Scientist: The target is a DUF3293 domain-containing protein from Acetobacteraceae, possibly just one domain of it: MPSAMDRGYRISRYAAGPVAARIGEPSPSADAWMAEHRAASLILITAWNPMSRPMPRRWNEEAHRRLLRALKGRPVAEGWSGNGPWQEWTIATPGGVRLGRRLCRIFRQRAFVLLRRNRRTLLVYS

The starting binder is this nanobody: QVQLVESGGGLVQAGGSLRLSCAASGSILSDNNVGWYRQAPGKQRELVAAILITGRTNYADSVKGRFTLSRDNAKNTVYLQMNSLKPEDTAVYYCNVFNRGNYWGQGTQVTVSS

This is the structural model for those sequences.
């Protein structure tokens, strides 16, 4: 049986700009965004609430700014992802597992979302 | 069936103000995050501001202090008050709700002349 944390990720809605996705489903909007940027894959990730630990708003906002600086020069879309009252500022950027795991290590995130063209949305644990 | 209708755009001089509205054909604005995005020609659609299901508001750094979100649940409407407008704010503005589906309005044009 999946853990409560794993289930939380899987029922969440992930959104960043035009990109909208749910784990286990294809995402036509992500496919279109990847095509626009000539990318084979994209990731969605947050810098908010490291290790799923709620942090103060100002701390989370600064963490998001650090994430944007780390991605300076890359295409980035922004939005909000989560379930119910748990909502996190989220970015999408072209990239694969290597980038996703690196950002999770830097920002102490348990997982990121991976999309590849015409494939189901994956949750990847770091 | 969800319909989102943006209004309130127009032409304004730099330094001026506009108030955008996003009206919904139901109560989905009170039960979901509502985002405002904008897109200038040749550019990617970018997040401007969001009002979350909890009532908290969040703003892109480029508009913080100038733009204010509010929600009127009785009217099923979210407002974006835009003050101290700059030519760089010129874009089509869209509201967005993502729940069962990903819903966008058709957009309202904002043009800020220098």
């Amino acid at each position: 049986m999946p853990s409560a944390m794993d289930r939380g990720y899987r029922i969440s809605r992930y959104a960043a700009g035009p990109v909208a996705a749910r784990i286990g489903e294809p995402s036509p909007s992500a496919d279109a965004w990847m095509a626009e940027h000539r990318a084979a894959s994209l990731i969605l990730i947050t810098a908010w609430n490291p290790m799923s630990r709620p942090m103060p708003r100002r701390w989370n906002e600064e963490a998001h700014r650090r994430l944007l600086r780390a991605l300076k020069g890359r295409p980035v879309a922004e939005g909000w992802s989560g379930n119910g009252p748990w909502q996190e500022w989220t970015i999408a950027t072209p990239g694969g597992v290597r980038l996703g795991r690196r950002l999770c290590r830097i920002f102490r995130q348990r997982a990121f979302v991976l999309l590849r063209r015409n494939r189901r949305t994956l949750l990847v644990y770091s | 069936q969800v319909q989102l209708v943006e209004s309130g755009g127009g032409l304004v001089q730099a330094g001026g103000s506009l108030r955008l509205s996003c009206a919904a054909s139901g109560s989905i604005l009170s039960d979901n995050n509502v985002g405002w995005y904008r897109q200038a020609p040749g550019k990617q659609r970018e997040l401007v501001a969001a009002i979350l299901i909890t009532g908290r508001t969040n703003y892109a750094d480029s508009v913080k202090g100038r733009f204010t979100l509010s929600r009127d649940n009785a009217k099923n409407t979210v407002y974006l008050q835009m003050n101290s407008l700059k030519p760089e704010d010129t874009a089509v503005y869209y509201c967005n709700v993502f729940n069962r589906g990903n819903y966008w309005g058709q957009g309202t044009q904002v043009t800020v002349s220098s």

Numbering runs sequentially along each chain, with no antibody scheme. How does the design sit?

Colleague: Every structure and binding effect here is computed rather than measured. The binder's CDR3 lies along the target's stretch from R13 to R22, with F98 against target R13, Y14, A15 and A20. In CDR2, A50, L52 and N58 gather around target W80. The framework joins in: Y37 and W104 meet target G17, while D61 and K64 form salt bridges with target R65 and E61, respectively.

Scientist: The best design so far is our reference at each step. What does the swap F98I in CDR3 do?

Colleague: It is predicted to be strongly deleterious, so the reference stays. The phenylalanine spreads across a target strand, and with isoleucine no reliable pose emerges. A shorter, branched side chain probably cannot cover that surface as a flat ring does.

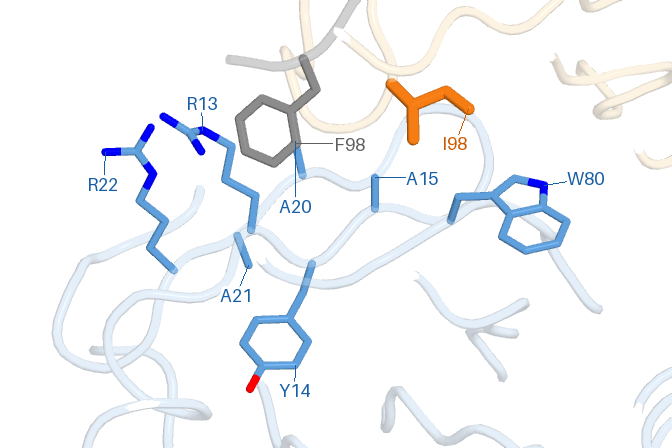
F98I laid onto the reference pose near target R13, Y14, A15 and A20, with the old side chain gray, the new one orange and target residues blue. Dashes in these pictures mark polar contacts in a single prediction; the text counts only contacts that most of the models share.

Scientist: What about N33V in CDR1 together with N58H in CDR2?

Colleague: The pair is predicted to be beneficial and becomes the reference. V33 gives up a hydrogen bond to target Q87 but still rests against it and adds W80. Where N58 met only target W80, H58 also reaches W48, R57 and W89 and hydrogen-bonds to E61. Histidine plausibly suits this mix of aromatic and charged neighbours, though the swaps come together and neither can take sole credit.

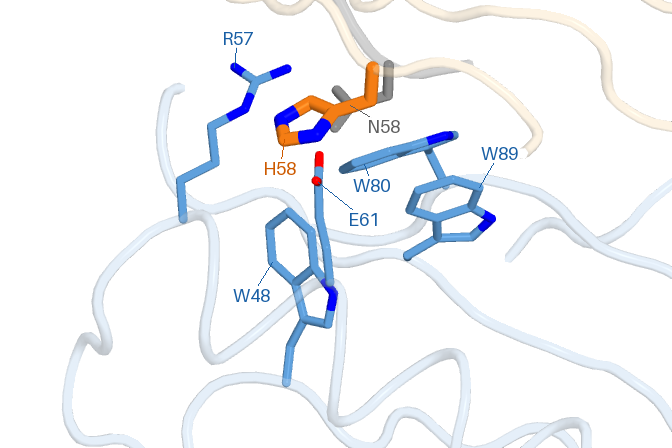
N58H among target W48, R57, E61, W80 and W89.

Scientist: And N99G, in CDR3?

Colleague: The prediction is sharply deleterious, and N99 stays. Its backbone hydrogen-bonds to target R13 and R22, whereas the variant has no dependable pose. Glycine retains those backbone atoms, so its flexibility may be what unsettles the loop.

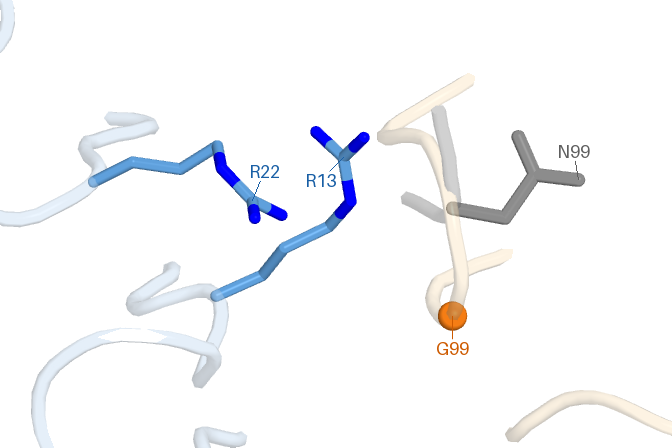
N99G beside target R13 and R22.

Scientist: Suppose we combine H58N with N99R?

Colleague: That is predicted to be highly deleterious and is dropped. No convincing pose remains. Asparagine would surrender the histidine's broad fit around target W80, and arginine brings positive charge toward target R13 and R22. Either or both could be responsible.

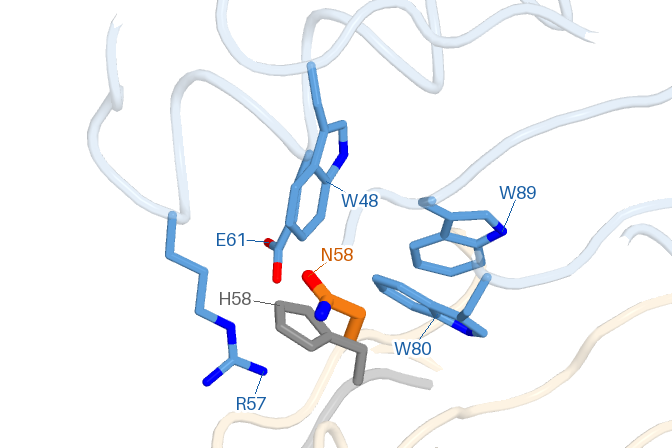
H58N with target W48, R57, E61, W80 and W89.

Scientist: How does N102Y in CDR3 fare?

Colleague: It is predicted to be beneficial, and we carry it forward. N102 touches only target A20. The tyrosine covers A15 too and hydrogen-bonds to the backbone of G17. These small target residues likely leave room for a long side chain to lie close and reach the main chain.

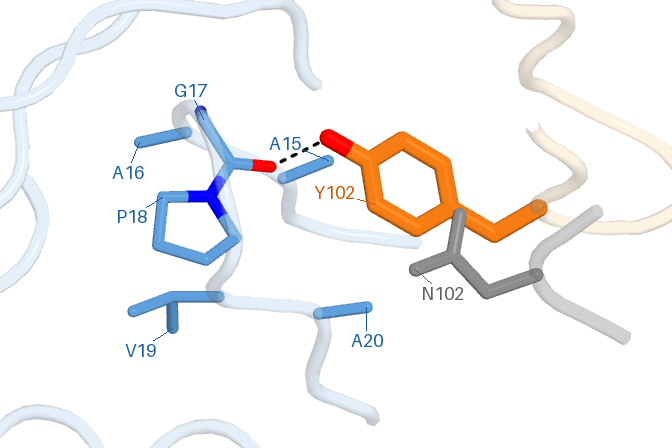
N102Y next to target A15, G17 and A20.

Scientist: What happens with A50N, in CDR2?

Colleague: A large deleterious effect is predicted, so the alanine remains. It sits against target W80, and with asparagine the binder finds no trustworthy placement. I infer that a bigger, polar group fits poorly against that ring.

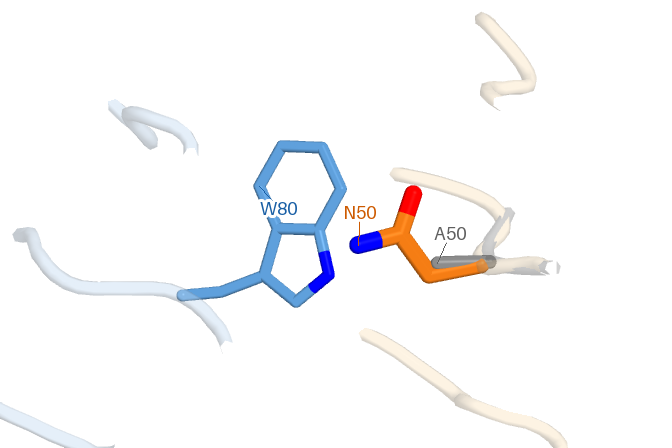
A50N laid onto the reference pose beside target W80.

Scientist: And R56E in CDR2 along with Y102M?

Colleague: Together they are predicted to be neutral, leaving the reference unchanged. Binder R56 only grazes target R57, while glutamate, with its opposite charge, settles against it. M102 meets target P18 and A20 but loses A15 and the hydrogen bond to G17. A gain may offset a loss, or both swaps may matter little.

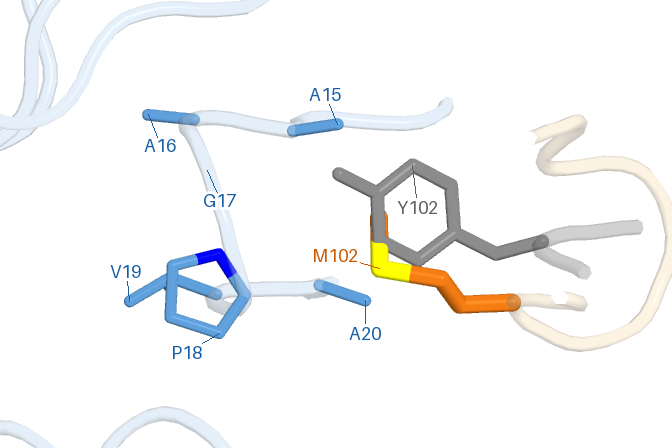
Y102M near target A15, G17, P18 and A20.

Scientist: What about Y102T?

Colleague: This swap is predicted to be severely deleterious, so Y102 stays. The pose becomes uncertain. Threonine has a hydroxyl but probably lacks the reach to cover target A15 and bond to G17. Size cannot be the whole story, since the small original asparagine supports a pose.

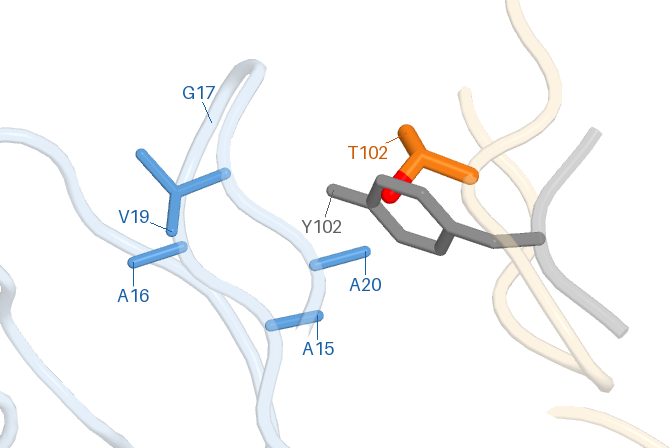
Y102T near target A15, G17 and A20.

Scientist: And Y102H?

Colleague: It is predicted to be strongly deleterious and is set aside. Histidine contacts target P18 and A20, losing A15 and the G17 bond, so just any ring apparently won't do. Methionine makes the same contacts in the neutral pair, however, so contacts alone don't explain the drop.

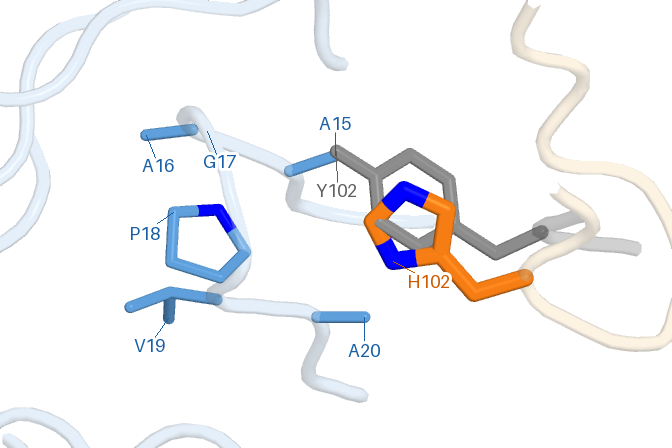
Y102H beside target A15, G17, P18 and A20.

Scientist: What does N99I do?

Colleague: The prediction is neutral, and we keep asparagine. The position's backbone hydrogen bond shifts from target R13 to R22, while binder N32 and the F98 backbone pick up R13. Set beside the glycine result, this suggests that the loop's shape matters more here than the amide group.

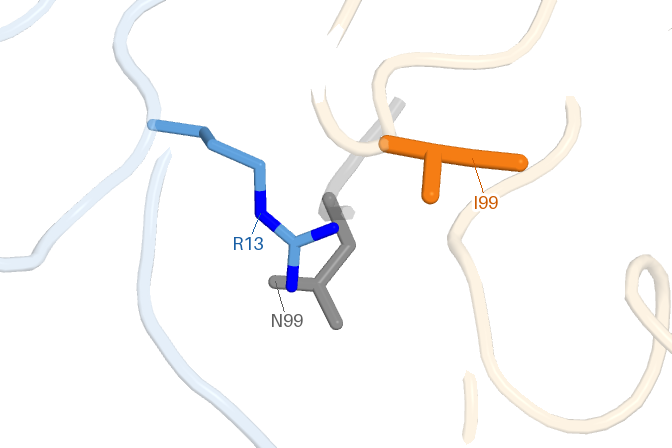
N99I near target R13, with the old binder laid onto the new pose.

Scientist: How about T57F, in CDR2?

Colleague: It is predicted to be very deleterious, so threonine stays. The backbone of binder T57 hydrogen-bonds to target R57, and the variant cannot be placed with confidence. The bulky ring may disturb the backbone that makes this bond.

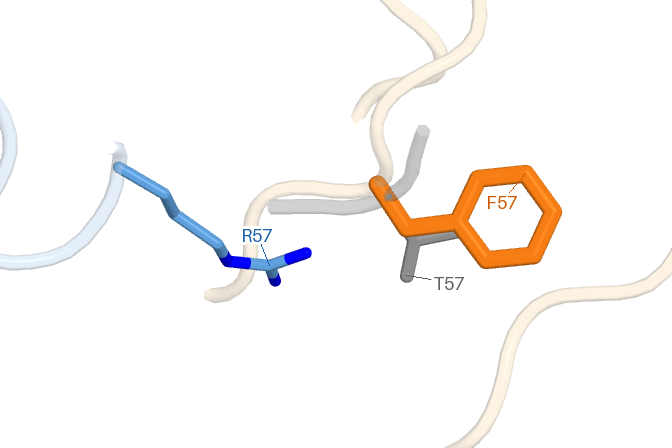
T57F laid onto the reference pose near target R57.

Scientist: And T54D, in the same loop?

Colleague: That swap is predicted to be beneficial and joins the reference. T54 only brushes target P85, and aspartate has no lasting contact with the target. The contacts don't account for the gain.

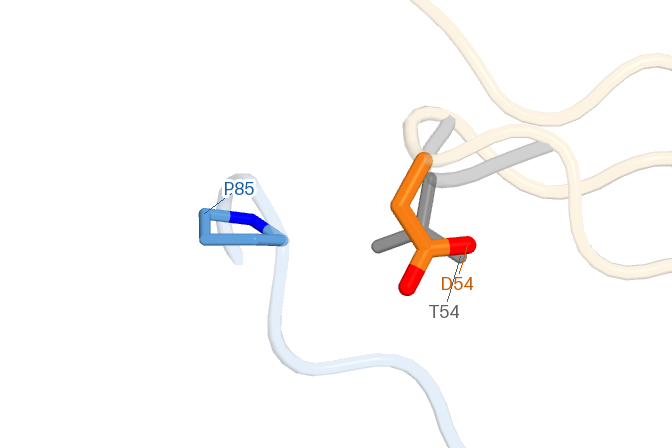
T54D near target P85.

Scientist: What about N99F with R100W, both in CDR3?

Colleague: The combination is predicted to be heavily deleterious and isn't kept. In the reference, both backbones hydrogen-bond to target R22, but the variant has no reliable pose. Adjacent large rings may crowd or reshape the loop, though their effects can't be separated.

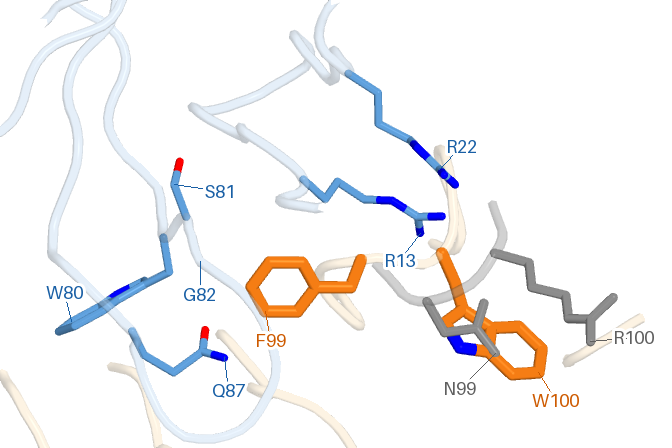
N99F and R100W near target R13, R22, W80 and Q87.

Scientist: How does H58I do?

Colleague: It is predicted to be deleterious, so H58 remains. Isoleucine still touches target W48, W80 and W89 but loses R57 and the hydrogen bond to E61. Binder K64 also loses its salt bridge to E61, and binder R56 sits close to the like-charged target R57. The site seems to reward polar bonding as well as hydrophobic contact.

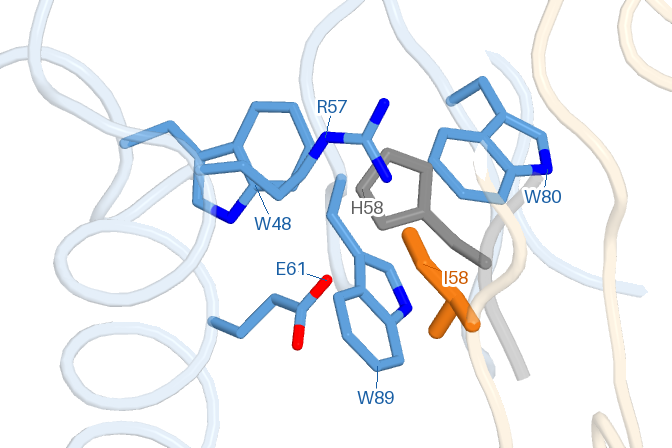
H58I among target W48, R57, E61, W80 and W89.

Scientist: And T57R?

Colleague: A strongly deleterious effect is predicted, and T57 is retained. The backbone hydrogen bond to target R57 disappears, and the new arginine hardly meets that residue. Repulsion may contribute, but uncharged phenylalanine also fares badly, so bulk could be the shared problem.

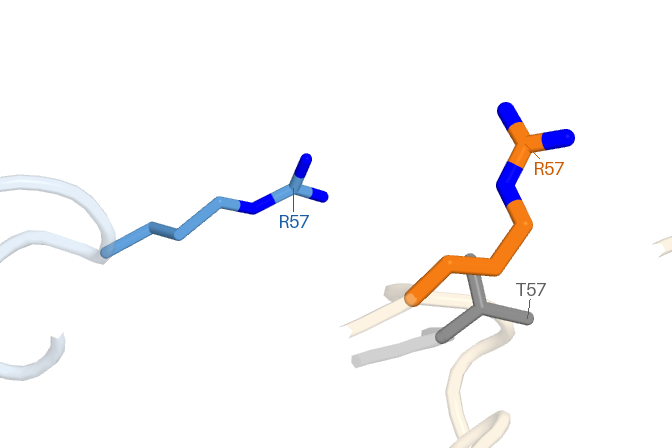
T57R on the binder, beside target R57.

Scientist: What happens with N32D, in CDR1?

Colleague: It is predicted to be sharply deleterious, and the reference holds. N32 hydrogen-bonds to target R13, whereas aspartate has no stable contact and the binder adopts a different pose. One might expect an acid to welcome arginine, but no salt bridge forms, and why the pose changes is unclear.

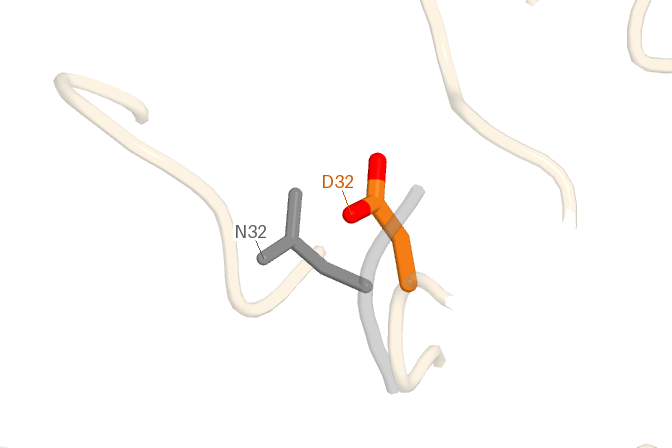
N32D with the old binder laid onto the new pose and no target residue close enough to be drawn.

Scientist: And F98L?

Colleague: The swap is predicted to be highly deleterious, so F98 stays. Leucine leaves the target's R13 to R22 stretch for W80, touching it and pairing backbone to backbone. Binder Y37 loses target G17, Y102 loses A15, and R100 ends up near the like-charged target R13. As with isoleucine, hydrophobicity without the ring seems insufficient to hold CDR3 in place.

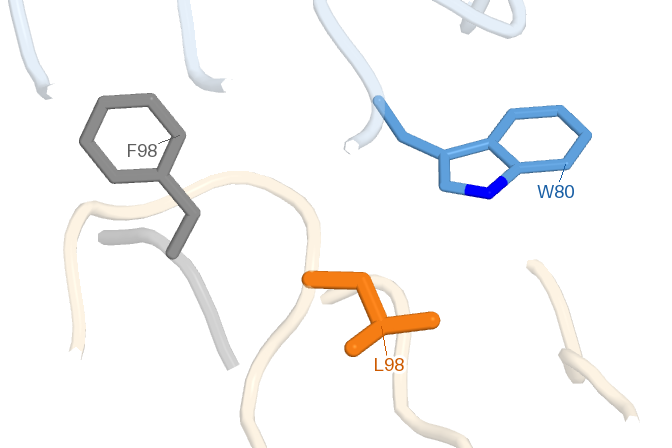
F98L near target W80, with the old binder laid onto the new pose.

Scientist: Which design comes out best overall?

Colleague: The one carrying N33V, N58H, T54D and N102Y. It is predicted to be far better than the start, with a confidently modelled interface. Its sequence is: QVQLVESGGGLVQAGGSLRLSCAASGSILSDNVVGWYRQAPGKQRELVAAILIDGRTHYADSVKGRFTLSRDNAKNTVYLQMNSLKPEDTAVYYCNVFNRGYYWGQGTQVTVSS

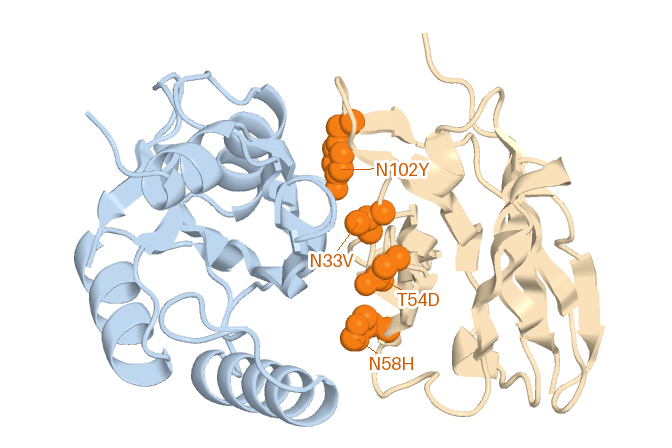
The final complex, with the target pale blue, the binder pale orange and side chains that differ from the start as orange spheres.

Scientist: So what does this target want from a binder?

Colleague: Along the target's R13 to R22 stretch, the predictions favor an aromatic ring at binder position 98, tyrosine at 102 and a neutral amide at 32. They also favor keeping the backbones of 99 and 100 within reach of target R22, with asparagine or isoleucine at 99.

Around target W80, they favor a small nonpolar residue at binder position 50 and histidine at 58, which combines ring contact with a hydrogen bond to target E61. Valine at 33 accompanies that gain, threonine suits 57, and aspartate at 54 helps for no evident reason. The framework contacts and salt bridges persist, though no swap tests them.

They disfavor aliphatic replacements at 98, glycine at 99, paired large rings at 99 and 100, threonine or histidine at 102, asparagine at 50, bulk at 57, isoleucine at 58 and aspartate at 32.